# Shaping a minibinder against a RelE/ParE family toxin

The target was a type II toxin-antitoxin system RelE/ParE family toxin from Flavobacterium.

Target sequence: MKIDIDDEFFDLLGDIVRFIAKDKPLAARKFKKDLISAVRKDLKFPDNYKKSLYFKDDAYRDYVFKGYTISYQIFENNKTVRVFGIIKNKYSY

Starting minibinder: MSEIERRAQEILQSLSPQGQKFFATLLRPLIEKEGLNPKDFPSNDPSILIRQLTKIPKVRENVLYIAKAVAEQEGGNRQ

Here is the predicted structure of the unmutated complex.
């Protein structure tokens, strides 16, 4: 399974990392590294995660990592996952 | 402007800057999913995209649905 991450995803992630780094620069660096590693590891099995909140199509899924939702799309024909969005969960307690 | 566009624009303006950027990133997969030509939508401004997309009958309700879902995810009750 090939994992393709959109440039727009990195823009969103960059804003999150900069926010954490204001007070905790080492934690921000670790969070970014751990998030990218988790995405590349766990989304090799992309059918394991829940259906998208945003699209009524089972090809779109949501993956939760440490209080953030990462939105992605499955392309079964190419065995490819497209990671396109990330947002902080307001309900991740 | 249509009622659907007006409601979607109001929701967009209620989002944080991060929520607006996330909403904008969802409109690209929507354009592709609906078989629209991405060349017809060159702007990255979510307000311009809402205006364009809500003129298209098969897409307009999805735009509003996505806006509501993002607002709900962000906390829903921002003043």
């Amino acid at each position: 399974m090939k994992i393709d991450i959109d440039d727009e995803f990195f823009d969103l992630l960059g804003d999150i990392v900069r926010f954490i780094a204001k007070d905790k620069p080492l934690a921000a660096r670790k969070f970014k590294k751990d998030l990218i590693s988790a995405v590349r590891k766990d989304l090799k099995f992309p059918d394991n995660y829940k259906k998208s909140l945003y699209f009524k199509d089972d090809a779109y899924r949501d993956y939760v990592f440490k209080g953030y939702t990462i939105s992605y799309q499955i392309f079964e024909n190419n065995k490819t996952v497209r990671v396109f969005g990330i947002i902080k969960n307001k309900y991740s307690y | 402007m249509s009622e659907i566009e007006r409601r979607a624009q109001e929701i967009l303006q209620s989002l944080s800057p991060q929520g607006q950027k996330f909403f904008a990133t969802l409109l690209r997969p929507l354009i592709e999913k609906e078989g629209l030509n991405p060349k017809d939508f060159p702007s990255n401004d979510p307000s311009i995209l809402i205006r364009q997309l809500t003129k298209i009958p098969k897409v307009r309700e999805n735009v509003l649905y996505i806006a509501k879902a993002v607002a709900e995810q962000e906390g829903g009750n921002r003043q």

All structures and outcomes here are computed predictions, plausible but untested by experiment.

## Helix 2 and the surface around target Leu12

The first variant combined Gln18His, Phe22His and Pro29Val in the binder's helix 2. It ranked higher than the start and became the best design so far. Where Gln18 had only grazed target Leu12, His18 rested against Leu12, Ile16 and Ile87 and hydrogen-bonded to the Ile86 backbone. His22 kept the phenylalanine's partners, while Val29 added target Tyr60 to its contacts with Phe55 and Phe84. Fuller coverage of this hydrophobic surface probably helped, though no change was tested alone.

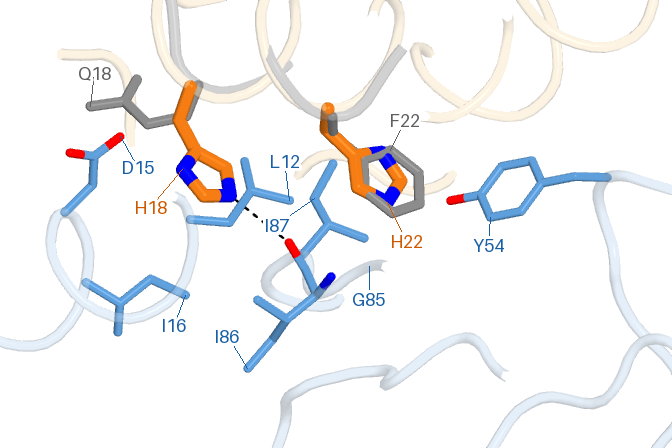
Phe22His and Gln18His near target Leu12, Ile16, Ile86 and Ile87, with old side chains gray, new ones orange and target residues blue. Throughout, dashed lines are the polar contacts of just the one model drawn; some don't hold up in repeat predictions, and the text doesn't count them.

Adding His18Phe, along with Glu72Phe and Glu74Ala in helix 4, left the ranking about the same, so none was kept. Phe18, whose ring lacks histidine's nitrogens, lost the backbone hydrogen bond and lay against target Asp15, Ile16 and Phe19. The new packing may have offset that loss.

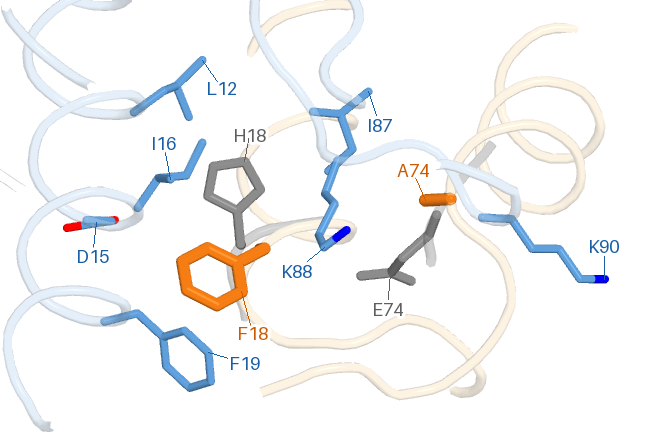
His18Phe and Glu74Ala with target Asp15, Ile16, Phe19 and Ile87.

With Lys21Phe, Val29Ile, Glu32Gln and Gln73Met, the modelled interaction became much weaker. Removing the charges cost Lys21's salt bridges to target Asp11 and Asp15, and Glu32's to target Arg82. Met73, in helix 4, lacked the glutamine's hydrogen bonds. The binder also shifted and His18 lost contacts, suggesting that the polar links had helped hold it in register.

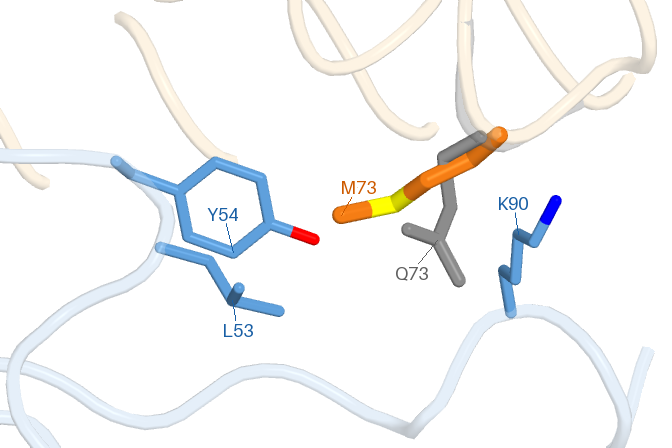
Gln73Met near target Leu53, Tyr54 and Lys90, with the old binder overlaid on the new pose.

## The aromatic patch at target Tyr54, Phe55 and Phe84

His18Trp, Lys33Asn, Ala69Phe and Gly75Leu together ranked far lower. The binder could not be placed reliably, so its new contacts were unknown. Previously, Lys33 had lain along target Phe55, Asp57 and Tyr60, Ala69 against target Tyr54, and the loop residue Gly75 had shared a backbone hydrogen bond with target Lys88. The bulkier replacements may not have fitted.

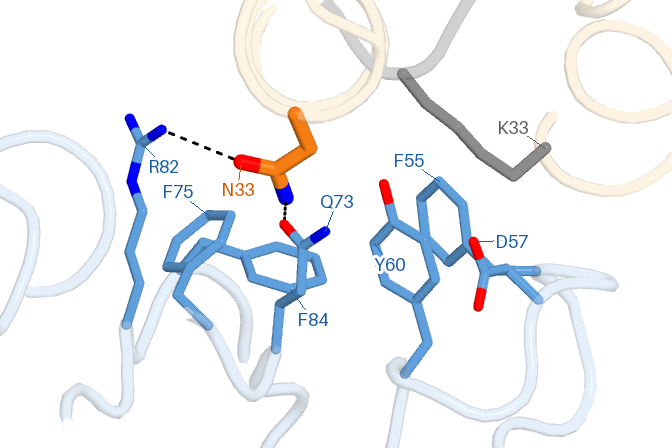
Lys33Asn with target Phe55, Asp57 and Tyr60.

The predicted effect of Val29Ala, Val70Ala and Gly75Ala was negative. Ala29 no longer reached target Tyr60, Ala70 hardly met Tyr54, and Ala75 lost the backbone bond to Lys88. Binder Thr25 and Leu26 also came away from target Phe84, consistent with a looser fit over the aromatic patch.

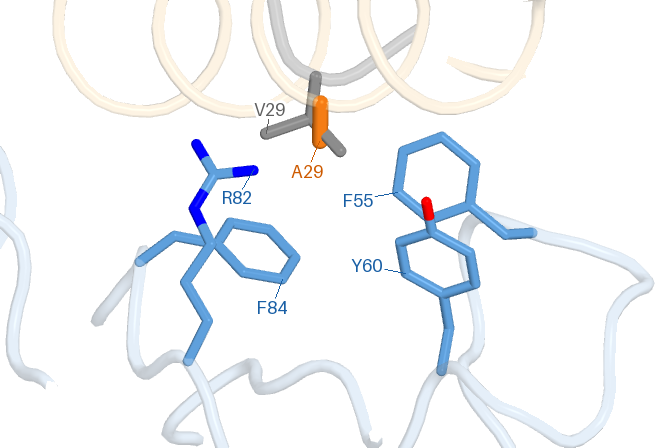
Val29Ala beside target Phe55, Tyr60 and Phe84.

A variant carrying His22Trp, Ala69Leu and Val70Tyr ranked far below the best design so far. Positions 22 and 70 both lost target Tyr54, although Leu69 still met it, and binder His18 traded its bond to the target's Ile86 backbone for one to Asp15. The larger side chains may have crowded the area where both helices met the target.

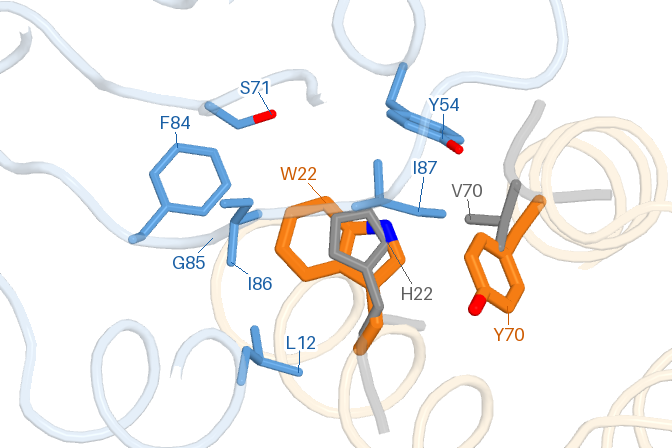
His22Trp and Val70Tyr among target Leu12, Tyr54, Phe84 and Ile87.

Thr25Ile, Leu26Ile, Lys33Phe and Ile66Asn made little difference to the modelled interaction and were not carried forward. Ile25 added contacts with target Glu8 and Leu12, whereas Ile26 lost Phe84 and Asn66 lost Phe55. Phe33 kept the lysine's partners, hinting that packing mattered more than charge there.

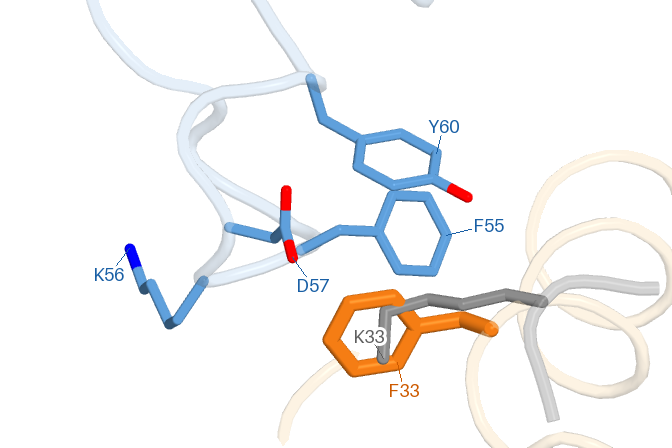
Lys33Phe next to target Phe55, Lys56, Asp57 and Tyr60.

## Helix 4 and its neighbours in helix 2

The combination of Val70Lys, Gln73Glu and Glu74Leu ranked about level and was set aside. Binder Gln73 had hydrogen-bonded to target Thr69, Asn89 and Lys90, while Glu73 bonded to Tyr54 instead. Lys70 and Leu74 only skimmed the target, so this end of helix 4 seemed to accept more than one arrangement.

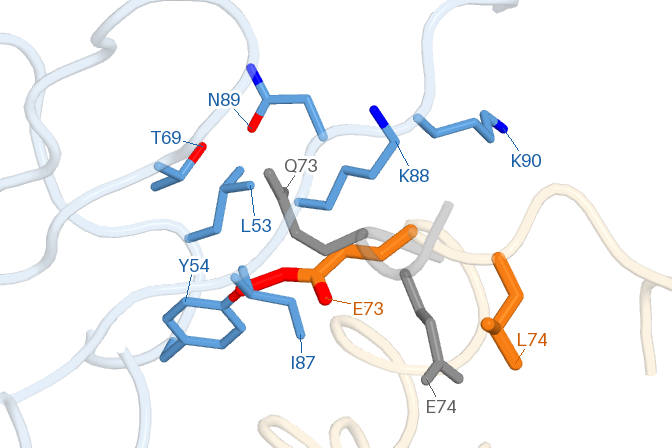
Gln73Glu and Glu74Leu near target Tyr54, Thr69, Asn89 and Lys90.

For Leu30Ala, Val70Thr, Glu72Lys and Gln79Arg, the predicted effect was neutral, and the best design so far stood. Ala30 and Thr70 retained only faint contact with target Phe55 and Tyr54, respectively. Position 72 and the terminal residue 79 had little or no target contact before or after, which may explain why their new charges were tolerated.

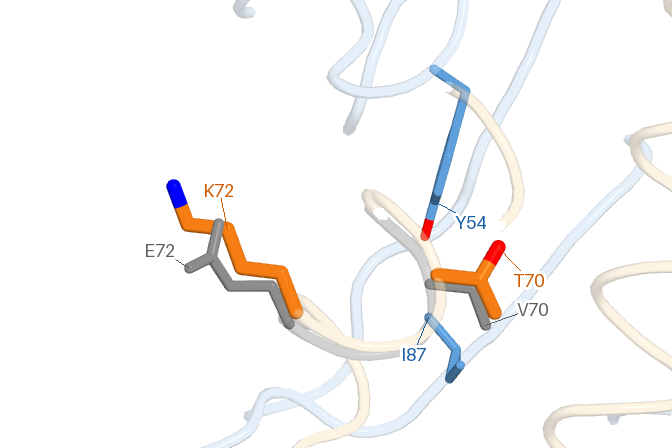
Val70Thr and Glu72Lys with target Tyr54 and Ile87.

In helix 2, His18Leu, Lys21Tyr and Leu26Val weakened the modelled interaction. Leu18 still met target Leu12 and Ile16 but lost Ile87 and the Ile86 backbone bond. Tyr21 offered a hydrogen bond to target Asp11 in place of the lysine's salt bridges, and the shorter Val26 missed Phe84. Any of these losses could have contributed.

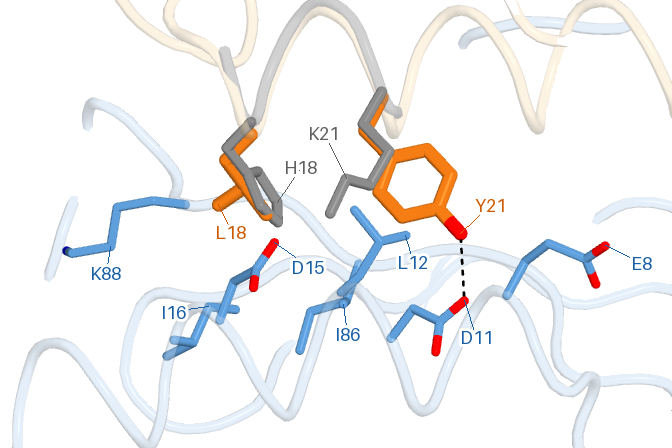
His18Leu and Lys21Tyr near target Asp11, Leu12, Asp15 and Ile16.

Thr25Val, Ala69Gly, Gln73Val and Glu74Ala strengthened the modelled interaction, and all four were carried into the new best design so far. Val25, with a methyl in place of threonine's hydroxyl, reached target Glu8 and Leu12 as well as Phe84. Val73 gave up side-chain hydrogen bonds but settled against target Tyr54 and Asn89, keeping its backbone bond to Lys90. Ala74 retained target Ile87, while Gly69 made only slight contact. Better nonpolar packing was a plausible cause, though the credit could not be divided.

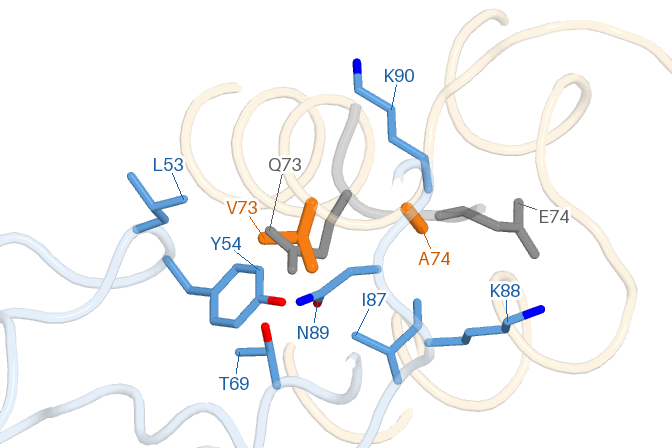
Gln73Val and Glu74Ala beside target Tyr54, Ile87, Asn89 and Lys90.

Built on that design, a variant with His18Ile, Leu26Ile, Ile66Met and Val73Trp ranked much lower. Ile18 touched only target Asp15, having lost the histidine's hydrophobic partners and backbone bond. The other three positions kept or extended their contacts. That cast suspicion on position 18, although tryptophan's bulk may also have carried a cost.

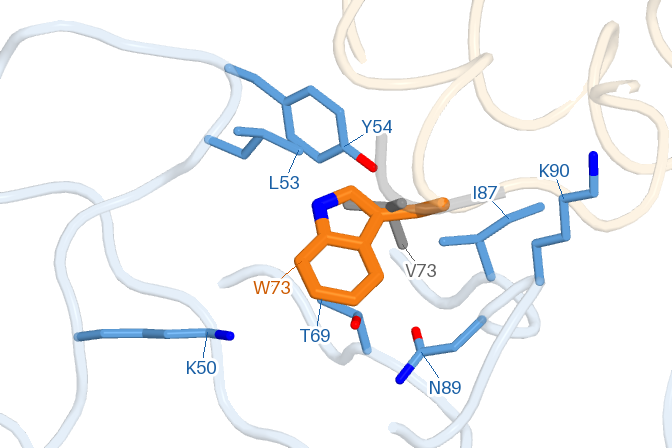
Val73Trp among target Leu53, Tyr54, Asn89 and Lys90.

## The charged edge of helix 2

Lys21Arg, Val25Phe and Leu30Phe had a negative predicted effect. Arg21 kept the salt bridge to target Asp15 but lost Asp11 and came close to target Arg18, where like charges could repel. Despite its size, Phe25 no longer met target Phe84, and Phe30 found no partner beyond Phe55.

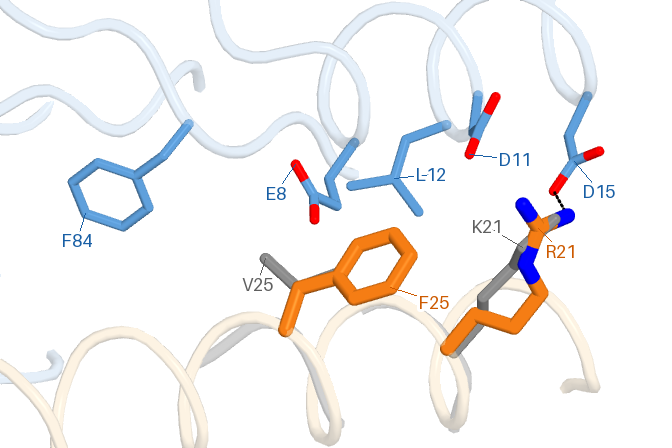
Lys21Arg and Val25Phe with target Asp11, Leu12, Asp15 and Phe84.

The ranking fell sharply with Arg28Lys, Glu32Met and Ile66Asp, and no dependable bound structure emerged. Arg28 and Glu32 had formed salt bridges with target Glu8 and Arg82, while Ile66 in helix 4 had rested on Tyr54 and Phe55. Removing a charge pair while placing a carboxylate against aromatic rings was probably costly.

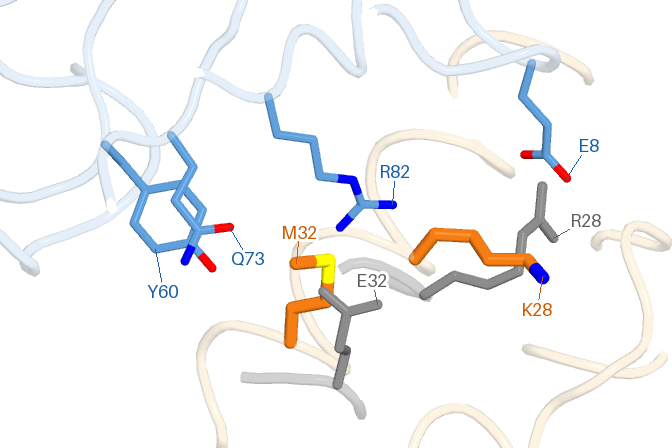
Glu32Met and Arg28Lys near target Glu8, Tyr60 and Arg82.

His18Asn, Glu32Asp and Glu72Gln left the modelled interaction essentially unchanged and were not adopted. Asp32 preserved the salt bridge to target Arg82, and Gln72 leaned on Leu53. Asn18 made only glancing contacts, so the histidine's backbone bond was apparently dispensable in this combination.

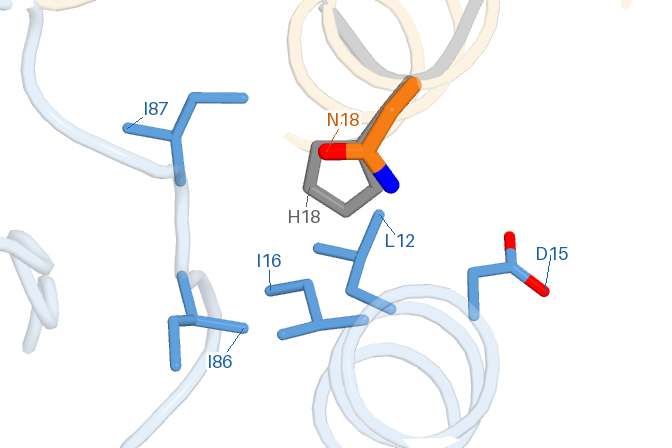
His18Asn beside target Leu12, Asp15, Ile16 and Ile87.

## Around the target strand at Ile86 and Ile87

A variant with His18Phe, Gly19Ile, Glu32Val and Ile66Leu ranked lower. Ile19 gained fuller contact with target Ile87, but Phe18 met only Asp15, Val32 lost the Arg82 salt bridge and Leu66 lost Phe55. Since His18Phe had appeared in an earlier neutral variant, the accompanying changes or the different background probably mattered.

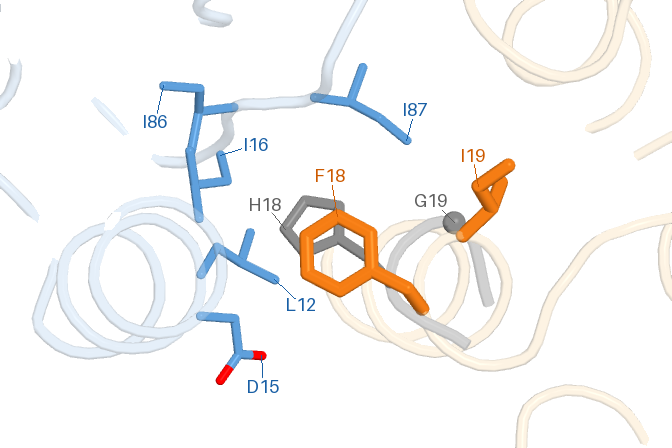
His18Phe and Gly19Ile near target Asp15, Ile86 and Ile87.

The predicted effect of Gly19Leu, Lys33His, Glu72Met and Ala74Gly was strongly negative. Leu19 lay against target Ile87, while neighbouring His18 lost both that residue and the Ile86 backbone bond, as though displaced by the added side chain. His33 gained a hydrogen bond to target Tyr60 but left Phe55, and Gly74 kept little contact with Ile87.

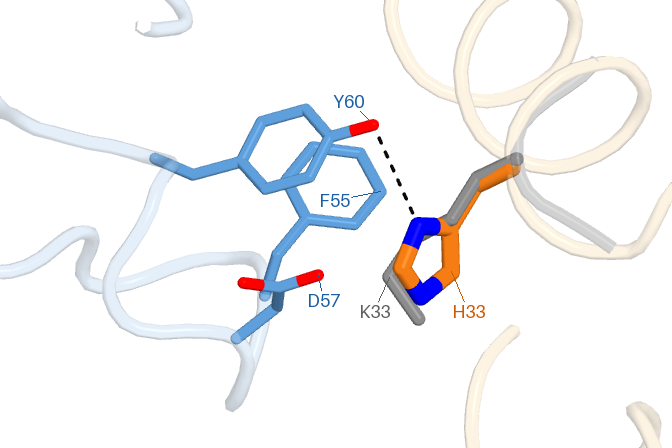
Lys33His with target Phe55, Asp57 and Tyr60.

His18Gln, His22Leu, Val29Arg and Tyr65Phe ranked on a par with the best design so far, which stayed in place. Gln18 and Leu22 shed most of the histidines' contacts, while Phe65 kept target Tyr54, Phe55 and Lys56. Arg29 formed a salt bridge with target Asp6 that may have compensated, although it also approached the like-charged Arg82. The contacts did not fully explain the tie.

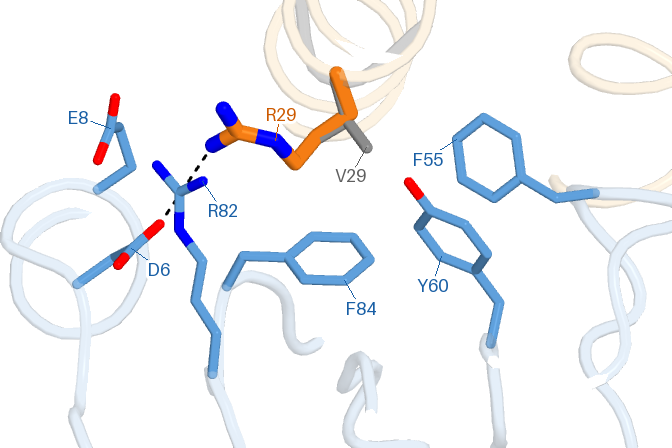
Val29Arg among target Asp6, Phe55, Arg82 and Phe84.

His22Phe, Val25Thr and Ala74Glu, each a return to the starting residue, had no appreciable predicted effect and were not kept. Phe22 held the histidine's partners except target Leu12, Thr25 matched the valine's packing and hydrogen-bonded to Glu8, and Glu74 made only light contact. The earlier gains may therefore have owed more to other positions.

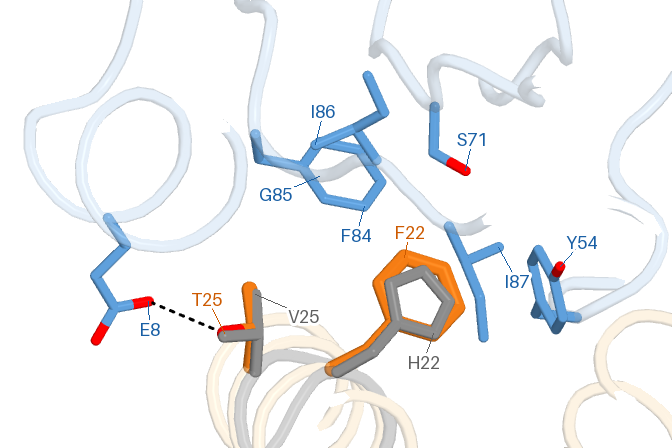
His22Phe and Val25Thr near target Glu8, Tyr54, Phe84 and Ile87.

## The whole interface

The best design overall carried Gln18His, Phe22His, Thr25Val, Pro29Val, Ala69Gly, Gln73Val and Glu74Ala. It ranked far higher than the start, with a confidently predicted interface.

Final minibinder: MSEIERRAQEILQSLSPHGQKHFAVLLRVLIEKEGLNPKDFPSNDPSILIRQLTKIPKVRENVLYIAKGVAEVAGGNRQ

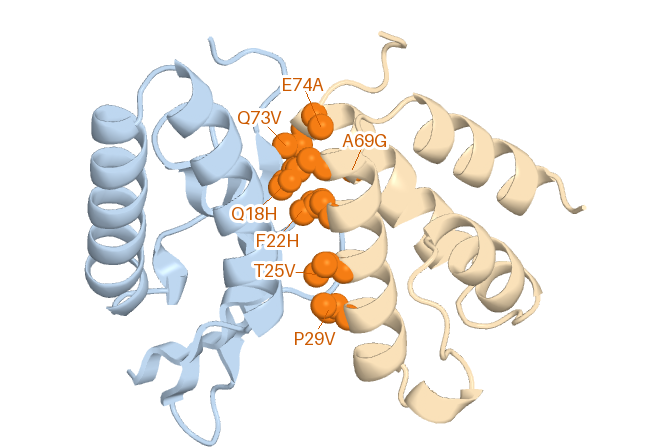
The final complex, with the target pale blue, the binder pale orange and side chains that differ from the start as orange spheres.

The predictions favored modest hydrophobic side chains at binder positions 25, 26, 29, 30, 66, 70 and 73, together covering target Leu12, Tyr54, Phe55 and Phe84, with an aromatic ring at 65. Histidine suited position 18 by combining packing with a bond to the target backbone, though some replacements were tolerated. Histidine or phenylalanine served at 22.

Around that core, the predictions favored complementary charges: binder Lys21 facing target Asp11 and Asp15, Arg28 facing Glu8, and an acidic residue at 32 facing Arg82. Because changes came in groups, the warnings are inferences. Variants fared poorly when they replaced Lys21, removed the acid at 32, gave Gly19 or Gly75 a side chain, put a charge at 66, enlarged position 69, or introduced tryptophan at 18, 22 or 73.